Scientist: The target is a calcineurin-superfamily metallophosphoesterase from Alkaliphilus, possibly just one domain of it.

Target sequence: MHISDTTEGIYKYIDKVIQEINPQYIVHTGDIVDNIKLETNADYLYLHQKGLSQFQDVIKKYRGNIYYALGNHDDRESVKNILNGGIIVGKELITIEGKVFSMSHKYEMLQKKADYYLYGHSFDPCSYEKNGEIFLNGLMKINIIVLSTGRIYELGYPVGVNYERKMEKRSVGL

Starting minibinder: MRRRRSSRERRREILREIRIIVMIGFHQMGYPNLDDFASSFDFSGLSSEELEVLLELMRRYPYGPPVFRELMRELLSQ

Predicted starting complex, target first:
């Protein structure tokens, strides 16, 4: 289950999806509290940490593996201290069930030679496949991969999520 | 070394994929929060074989609450 650029207003929806499908792996490609633009104002740190505590409530009963590719609005120390469990991913490739994953907040920072490329941050590029390599935009959709068959499902985010993200321009993530 | 999952684990995987397809249908039909999803569909009365047939039908045809209800009606109307 791939998510990205999640806002406090959608955490209840994300919690419901996790409860209903119980994914074996969750990948969050960054900006966990995307309604709090921490990079633009360091005084938002308390609000960011409050949002992280709410996200911890979403994942507190989840027993699977979680990977975080941190975004520009994530405070690394706050994520480490507030979110229990999971792995903060750097530039390394991750192997899951024999498939190679590149995970990054920004599309341009993805590492080559993977089966799946998971990203967020911007509307562009949209999810696509090229030469057997699969590129998934987790800001546009919740991407659910059935690794045993390679089937990919796209679940929409709630209406109003992009307003809460403060994303008024299609080509620019905030 | 065994390559296949247990029957219980296989059933769980089938149920996950069915639930994913139904949730996408709910979202497409304008259900904003999925709160009534679990109360709308009960799969506990279906065998693993029946669930496999249901999943194959849902993969092949347009999915969502109306399509899902029609497929369930056909499956259970034996």
């Amino acid at each position: 289950m791939h998510i990205s650029d999640t806002t406090e207003g959608i955490y209840k929806y994300i919690d419901k999806v996790i409860q209903e499908i119980n994914p074996q792996y969750i990948v969050h490609t960054g900006d966990i509290v995307d309604n709090i633009k921490l990079e633009t104002n360091a005084d938002y740190l308390y609000l960011h940490q409050k949002g992280l505590s709410q996200f911890q409530d979403v994942i507190k009963k989840y027993r699977g593996n979680i990977y975080y590719a941190l975004g520009n609005h994530d405070d690394r120390e706050s994520v480490k201290n507030i979110l229990n469990g999971g792995i903060i991913v750097g530039k390394e490739l991750i192997t899951i069930e024999g498939k190679v994953f590149s995970m990054s907040h920004k599309y341009e920072m993805l590492q080559k030679k993977a089966d799946y490329y998971l990203y967020g941050h911007s509307f562009d590029p949209c999810s696509y496949e090229k030469n057997g390599e699969i590129f998934l935009n987790g800001l546009m959709k919740i991407n659910i991969i059935v690794l045993s068959t390679g089937r990919i499902y796209e679940l929409g985010y709630p209406v109003g999520v992009n307003y809460e993200r403060k994303m008024e321009k299609r080509s620019v993530g905030l | 070394m065994r390559r296949r999952r247990s029957s219980r684990e296989r059933r769980r995987e089938i149920l996950r994929e069915i639930r994913i397809i139904v949730m996408i249908g709910f979202h497409q039909m304008g259900y904003p929060n999925l709160d009534d999803f679990a109360s709308s569909f009960d799969f506990s009365g279906l065998s693993s074989e029946e669930l496999e047939v249901l999943l194959e039908l849902m993969r092949r045809y347009p999915y969502g609450p109306p399509v899902f209800r029609e497929l369930m009606r056909e499956l259970l109307s034996q």

Colleague: All structures and binding outcomes here are computed predictions, not measurements.

Scientist: The first trial changes the binder's asparagine 33 to glutamate and alanine 38 to tyrosine. What happens?

Colleague: The variant is expected to be a weaker binder, so the starting design remains the baseline. Neither loop position holds a steady contact afterward, though Ala38 previously grazed the target's Glu20. The binder shifts, losing packing against the target's Tyr13, Glu154 and Gly156. Neither replacement can be blamed individually.

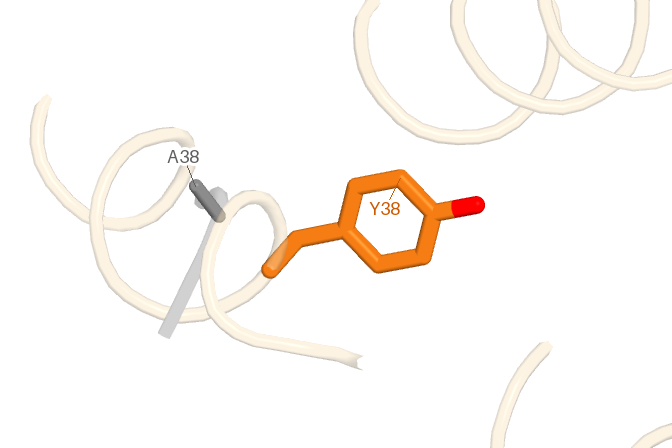
Alanine 38 to tyrosine, with the old binder overlaid on the new pose and no target residue near enough to draw; close-ups show old side chains gray, new ones orange and target residues blue. Each close-up shows one of several predicted models, with close polar atoms joined by dashes; the text goes by what most predictions agree on, which may be fewer bonds.

Scientist: What about isoleucine 20 to valine, in the binder's first helix?

Colleague: That is expected to reduce affinity. Both side chains rest against the target's Ile21, Ile144 and Tyr153. Valine is a carbon shorter, so it probably fills this hydrophobic patch less completely.

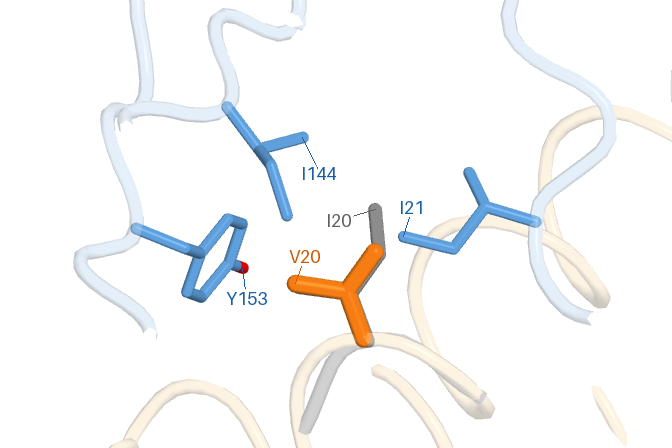
Isoleucine 20 to valine, with the target's Ile21, Ile144 and Tyr153.

Scientist: And isoleucine 24 to valine, a turn farther along?

Colleague: Predicted affinity is about the same, and the baseline stays. Isoleucine touches the target's Tyr153, Glu154 and Leu155, while valine keeps only Leu155. The extra reach apparently adds little here.

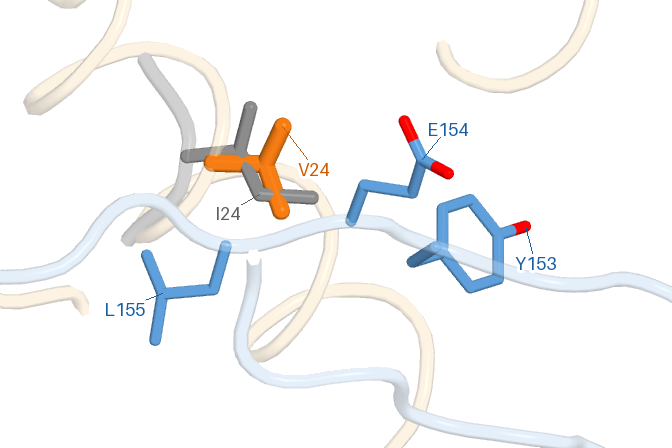
Isoleucine 24 to valine, with the target's Tyr153, Glu154 and Leu155.

Scientist: Suppose isoleucine 24 to valine comes together with histidine 27 to tyrosine.

Colleague: The pair is expected to enhance affinity and becomes the baseline. Like histidine, the binder's Tyr27 lies against the target's Leu155 and Gly156 and hydrogen-bonds to the backbone of Tyr157, but its larger ring also packs against Tyr157. Val24 again touches only Leu155. Since valine alone made no clear difference, the tyrosine probably supplies the gain.

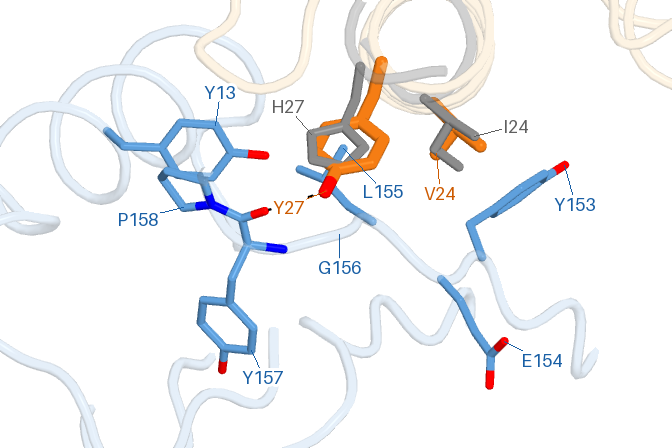
Histidine 27 to tyrosine and isoleucine 24 to valine, with target residues including Tyr153, Leu155, Gly156 and Tyr157.

Scientist: How does the binder's isoleucine 21 to histidine fare in the same helix?

Colleague: It is expected to give a weaker binder and is dropped. Histidine retains the contact with the target's Tyr153 and adds a hydrogen bond to it. A bulky polar ring may cost more to accommodate there than that bond returns.

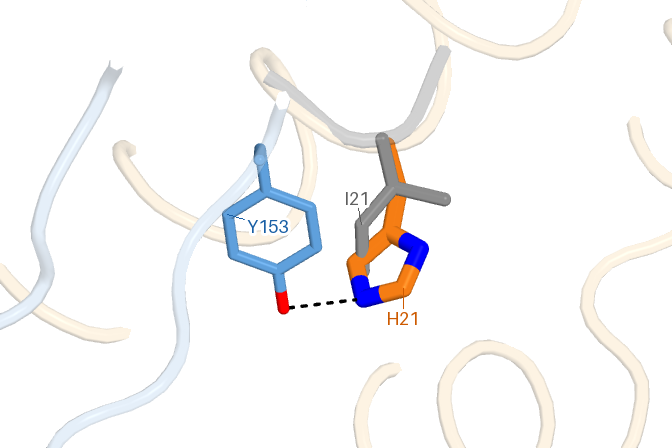
Isoleucine 21 to histidine, with the target's Tyr153.

Scientist: The next trial combines arginine 16 to tyrosine, in the first helix, with serine 39 to threonine, in the loop.

Colleague: Together they are expected to reduce affinity sharply, and the complex has no reliable predicted arrangement. In the baseline, the binder's Arg16 leans on the target's Ile21 and hydrogen-bonds to the backbones of Ile21 and Asn22, while the binder's Ser39 bonds through its backbone to the target's Glu20. Tyrosine cannot reproduce arginine's flexible set of hydrogen-bond donors, but the paired replacements leave the cause uncertain.

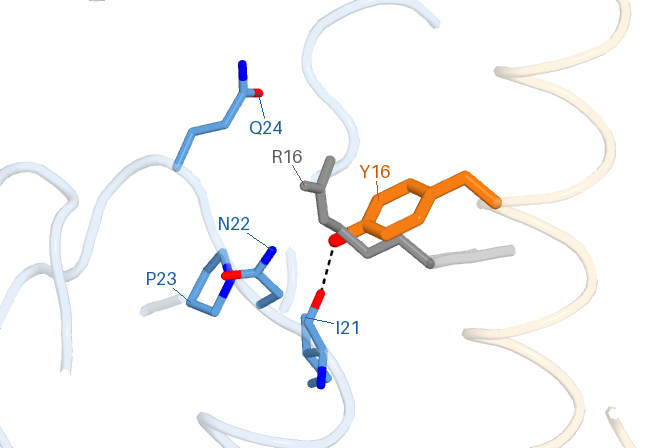
Arginine 16 to tyrosine, with the target's Ile21, Asn22, Pro23 and Gln24.

Scientist: What does glutamate 17 to leucine do?

Colleague: A much weaker binder is expected, again without a dependable pose. In the first helix, Glu17 fits against the target's Val146 and Tyr153 and hydrogen-bonds to that tyrosine. Leucine offers a greasy surface but cannot make the bond. With the target's Arg151 nearby, losing the negative charge may also matter.

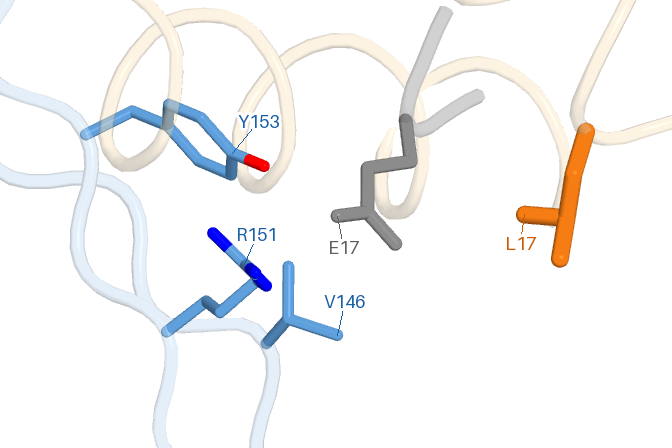
Glutamate 17 to leucine, overlaid on the earlier design's pose, with the target's Val146, Arg151 and Tyr153.

Scientist: And arginine 5 to asparagine, near the binder's N-terminus?

Colleague: Affinity is expected to be essentially unchanged, so the baseline stands. Arginine only brushes the target's Ser148, and asparagine finds no lasting partner. This loop position seems peripheral.

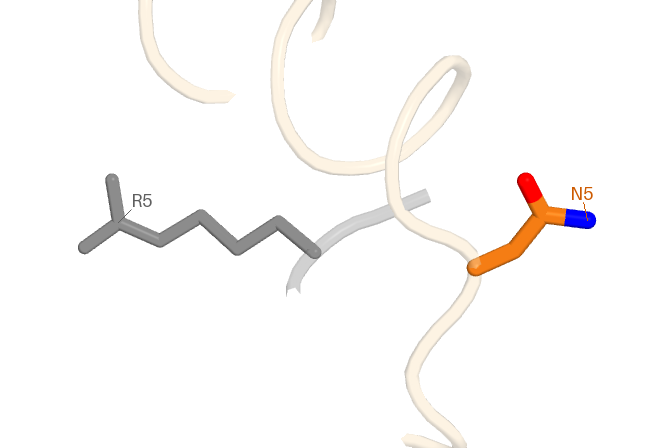
Arginine 5 to asparagine, with the old binder overlaid on the new pose and no target residue close enough to show.

Scientist: What if the binder's tyrosine 27 goes to leucine?

Colleague: That is expected to reduce affinity greatly, and its placement on the target becomes uncertain. Leucine has neither the flat ring that lies along the target's Leu155, Gly156 and Tyr157 nor a polar group for the backbone of Tyr157. Histidine and tyrosine offer both, suggesting that hydrophobicity alone is insufficient here.

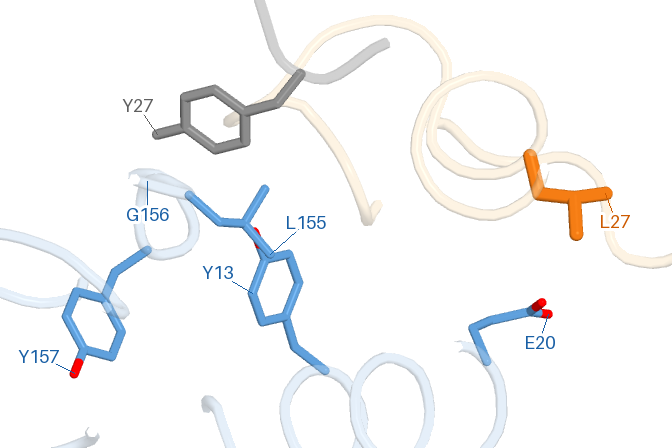
Tyrosine 27 to leucine, overlaid on the earlier design's pose, with target residues including Leu155, Gly156 and Tyr157.

Scientist: How about serine 39 to histidine in the loop?

Colleague: It is expected to bind about as well as the baseline and is not kept. The backbone hydrogen bond from this position to the target's Glu20 disappears, while the backbone of the binder's Leu34 gains one to the target's Lys16. The loop may be trading one attachment for another.

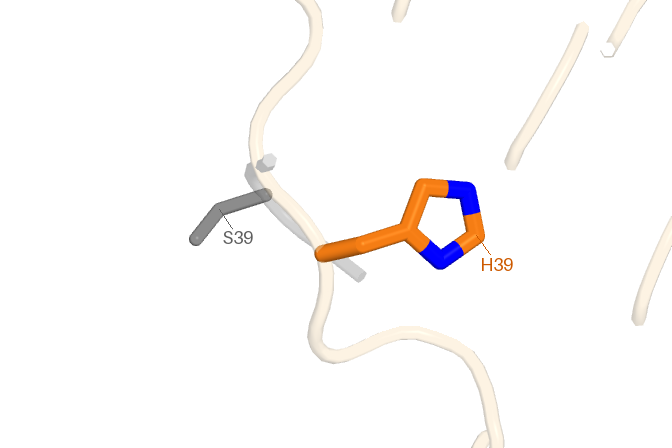
Serine 39 to histidine, with the old binder overlaid on the new pose and no target residue within drawing range.

Scientist: And the binder's isoleucine 21 to alanine?

Colleague: This is expected to be a stronger binder, and it becomes the baseline. Alanine still touches the target's Tyr153. The binder's Val24 now reaches the target's Glu154, although its Met23 loses contact with the target's Ile21. Considering the histidine result too, a small side chain may let the helix settle more comfortably against the strand.

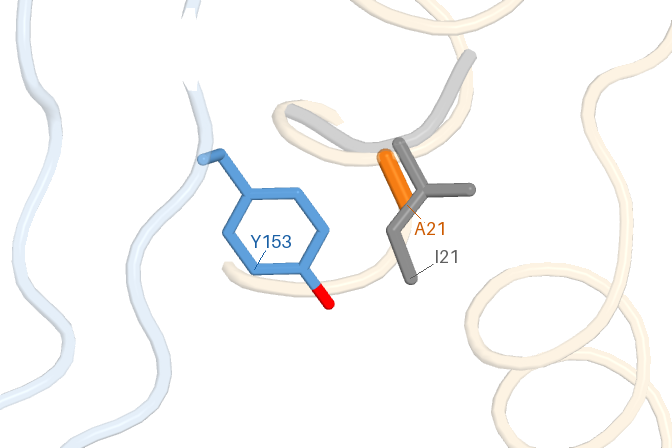
Isoleucine 21 to alanine, with the target's Tyr153.

Scientist: What comes of methionine 23 to valine, in the first helix, with leucine 34 to glutamate, in the loop?

Colleague: The combination is expected to be a far weaker binder. Met23 spans the target's Val17 and Leu155, whereas valine meets the target's Glu20 and Ile21 instead. Leu34 covers the target's Tyr13 and Lys16, but glutamate hardly reaches Lys16 despite the opposite charge. The binder's Tyr27 also shifts and loses its bond to the backbone of the target's Tyr157. Either replacement, or both, could be responsible.

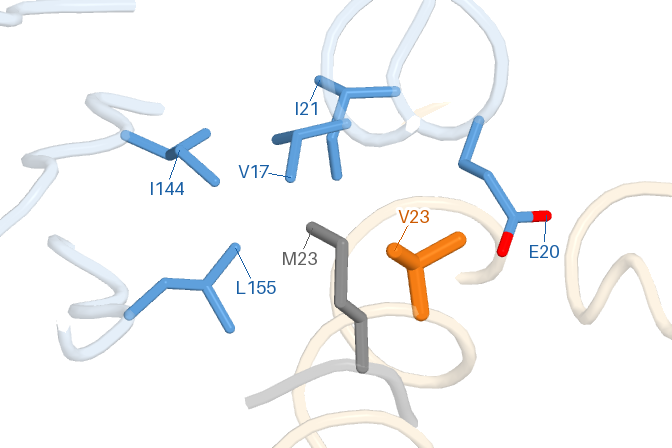
Methionine 23 to valine, with target residues including Val17, Glu20, Ile21 and Leu155.

Scientist: Then there is arginine 59 to isoleucine, in the binder's second helix.

Colleague: It is expected to reduce affinity substantially. Arg59 packs against the target's Arg151 and bonds to it through its own backbone. Isoleucine keeps the packing and removes the meeting of like charges, but the hydrogen bond is lost. The long side chain may help position this helix in a way that outweighs any repulsion.

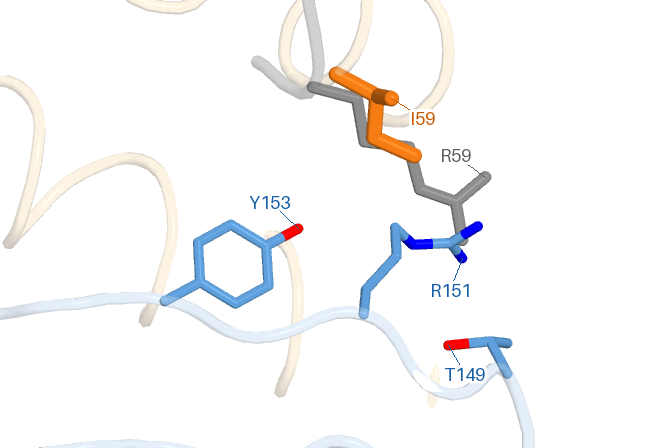
Arginine 59 to isoleucine, with the target's Thr149, Arg151 and Tyr153.

Scientist: What about the binder's methionine 23 to phenylalanine on its own?

Colleague: Here a much weaker binder is expected. The ring retains the target's Val17 and Leu155 and adds its Ile21, but the binder's neighboring Val24 loses the target's Glu154 and Leu155. A rigid ring may prop the helix away from the strand where flexible methionine can adapt.

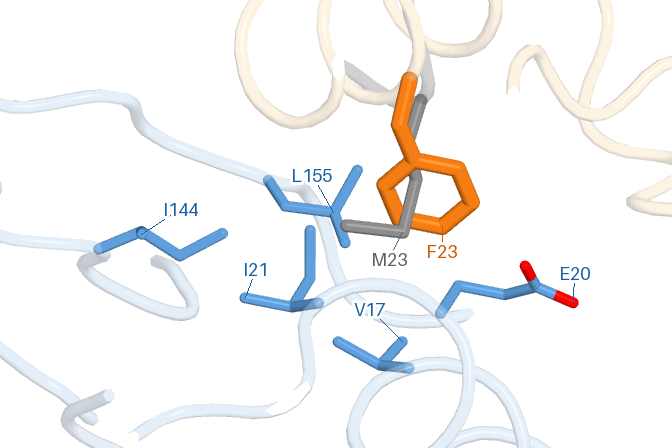
Methionine 23 to phenylalanine, with target residues including Val17, Ile21 and Leu155.

Scientist: And phenylalanine 37 to arginine, in the loop?

Colleague: A large drop in affinity is expected. Phe37 rests on the target's Glu20, yet arginine makes no stable contact, even with that acid available. The salt bridge from the binder's Asp35 to the target's Lys16 also goes, along with some first-helix packing. The ring probably helps hold the loop in shape.

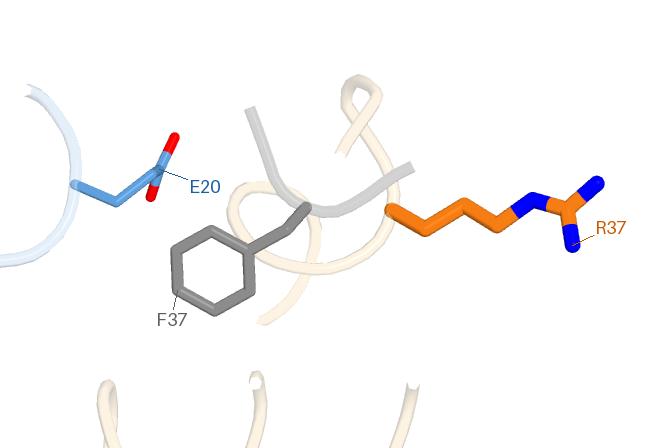
Phenylalanine 37 to arginine, with the target's Glu20.

Scientist: How does arginine 19 to histidine turn out in the first helix?

Colleague: It is expected to be a far weaker binder. Both residues pack against the target's Glu20, and histidine adds a hydrogen bond, so the contacts do not explain the decline. Losing a positive charge beside that glutamate is one possibility.

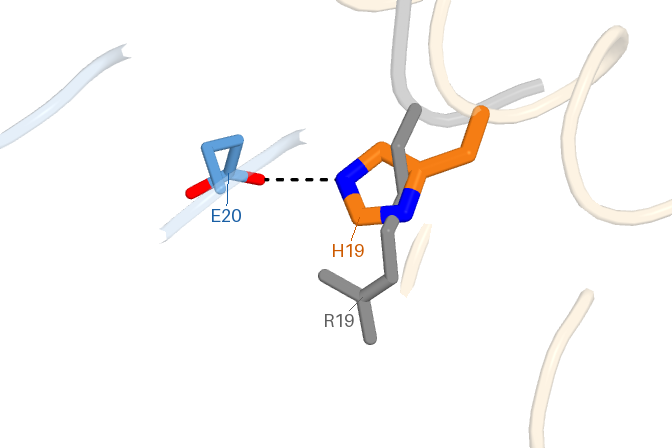
Arginine 19 to histidine, with the target's Glu20.

Scientist: Suppose arginine 2 to alanine accompanies arginine 59 to isoleucine.

Colleague: That pair is expected to reduce affinity markedly. Position 2, in the binder's tail, has no persistent contact either way. Ile59 again lacks the backbone bond to the target's Arg151, and other packing against the target's Glu20 and Glu154 is lost. The replacement at 59 was already damaging alone, and alanine does not rescue it.

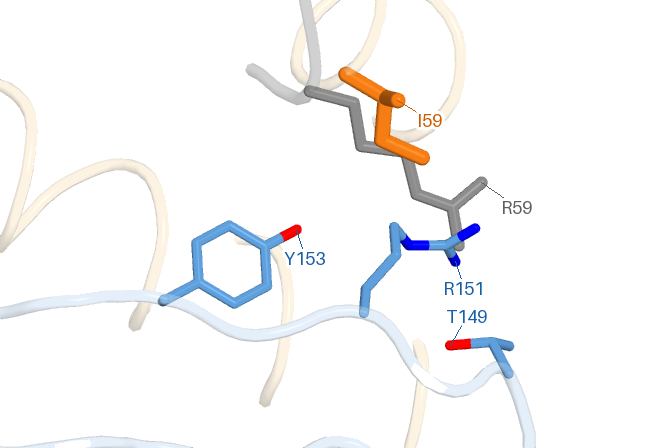
Arginine 59 to isoleucine, with the target's Thr149, Arg151 and Tyr153.

Scientist: What about aspartate 36 to glutamate, in the binder's loop?

Colleague: It is expected to enhance affinity and is adopted as the baseline. Neither acid touches the target steadily, though the binder's Arg59 gains packing against the target's Tyr153. The effect may be indirect; the local contacts do not account for it.

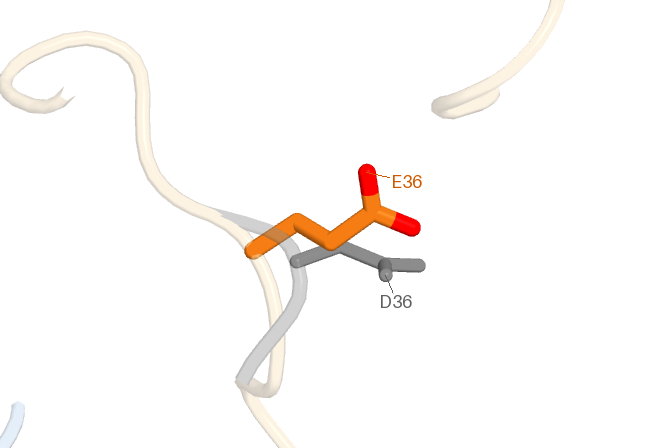
Aspartate 36 to glutamate, with no target residue near enough to draw.

Scientist: Which design comes out best overall?

Colleague: That one, carrying isoleucine 21 to alanine, isoleucine 24 to valine, histidine 27 to tyrosine and aspartate 36 to glutamate. It is expected to be a much stronger binder than the starting design, and its interface is predicted with confidence.

Final sequence: MRRRRSSRERRREILREIRIAVMVGFYQMGYPNLDEFASSFDFSGLSSEELEVLLELMRRYPYGPPVFRELMRELLSQ

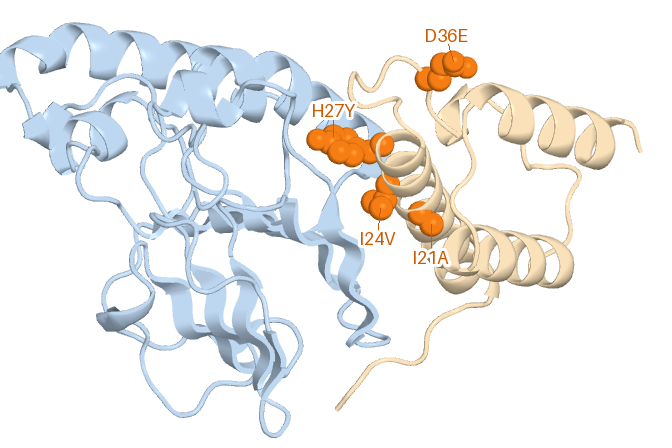
The final complex, with the target pale blue, the binder pale orange and side chains that differ from the start as orange spheres.

Scientist: So what does this target want from a binder?

Colleague: The predictions favor a helix lying across the target's hydrophobic Val17, Ile21, Ile144, Tyr153 and Leu155, with carefully matched side-chain sizes. On the binder, that means isoleucine at 20, small alanine at 21, flexible methionine at 23, and valine at 24, where isoleucine also served. Position 27 favors a hydrogen-bonding aromatic ring, with tyrosine the best of those tried.

Polar residues surround that core. The binder's Glu17 hydrogen-bonds to the target's Tyr153 and, in the final design, forms a salt bridge with its Arg151. The binder's Arg19 and Arg59 are worth keeping against the target's Glu20 and Arg151, respectively, and probably so is Arg16 against the target's Ile21. In the binder's loop, Leu34, Asp35 and Phe37 meet the target's Tyr13, Lys16 and Glu20, and glutamate is preferred at 36.

The predictions argue against shortening binder position 20, putting the tested rings at 21 or 23, using leucine at 17 or 27, or exchanging Phe37 for arginine. On this surface, an added hydrogen bond or a removed charge repulsion does not by itself mean better predicted binding.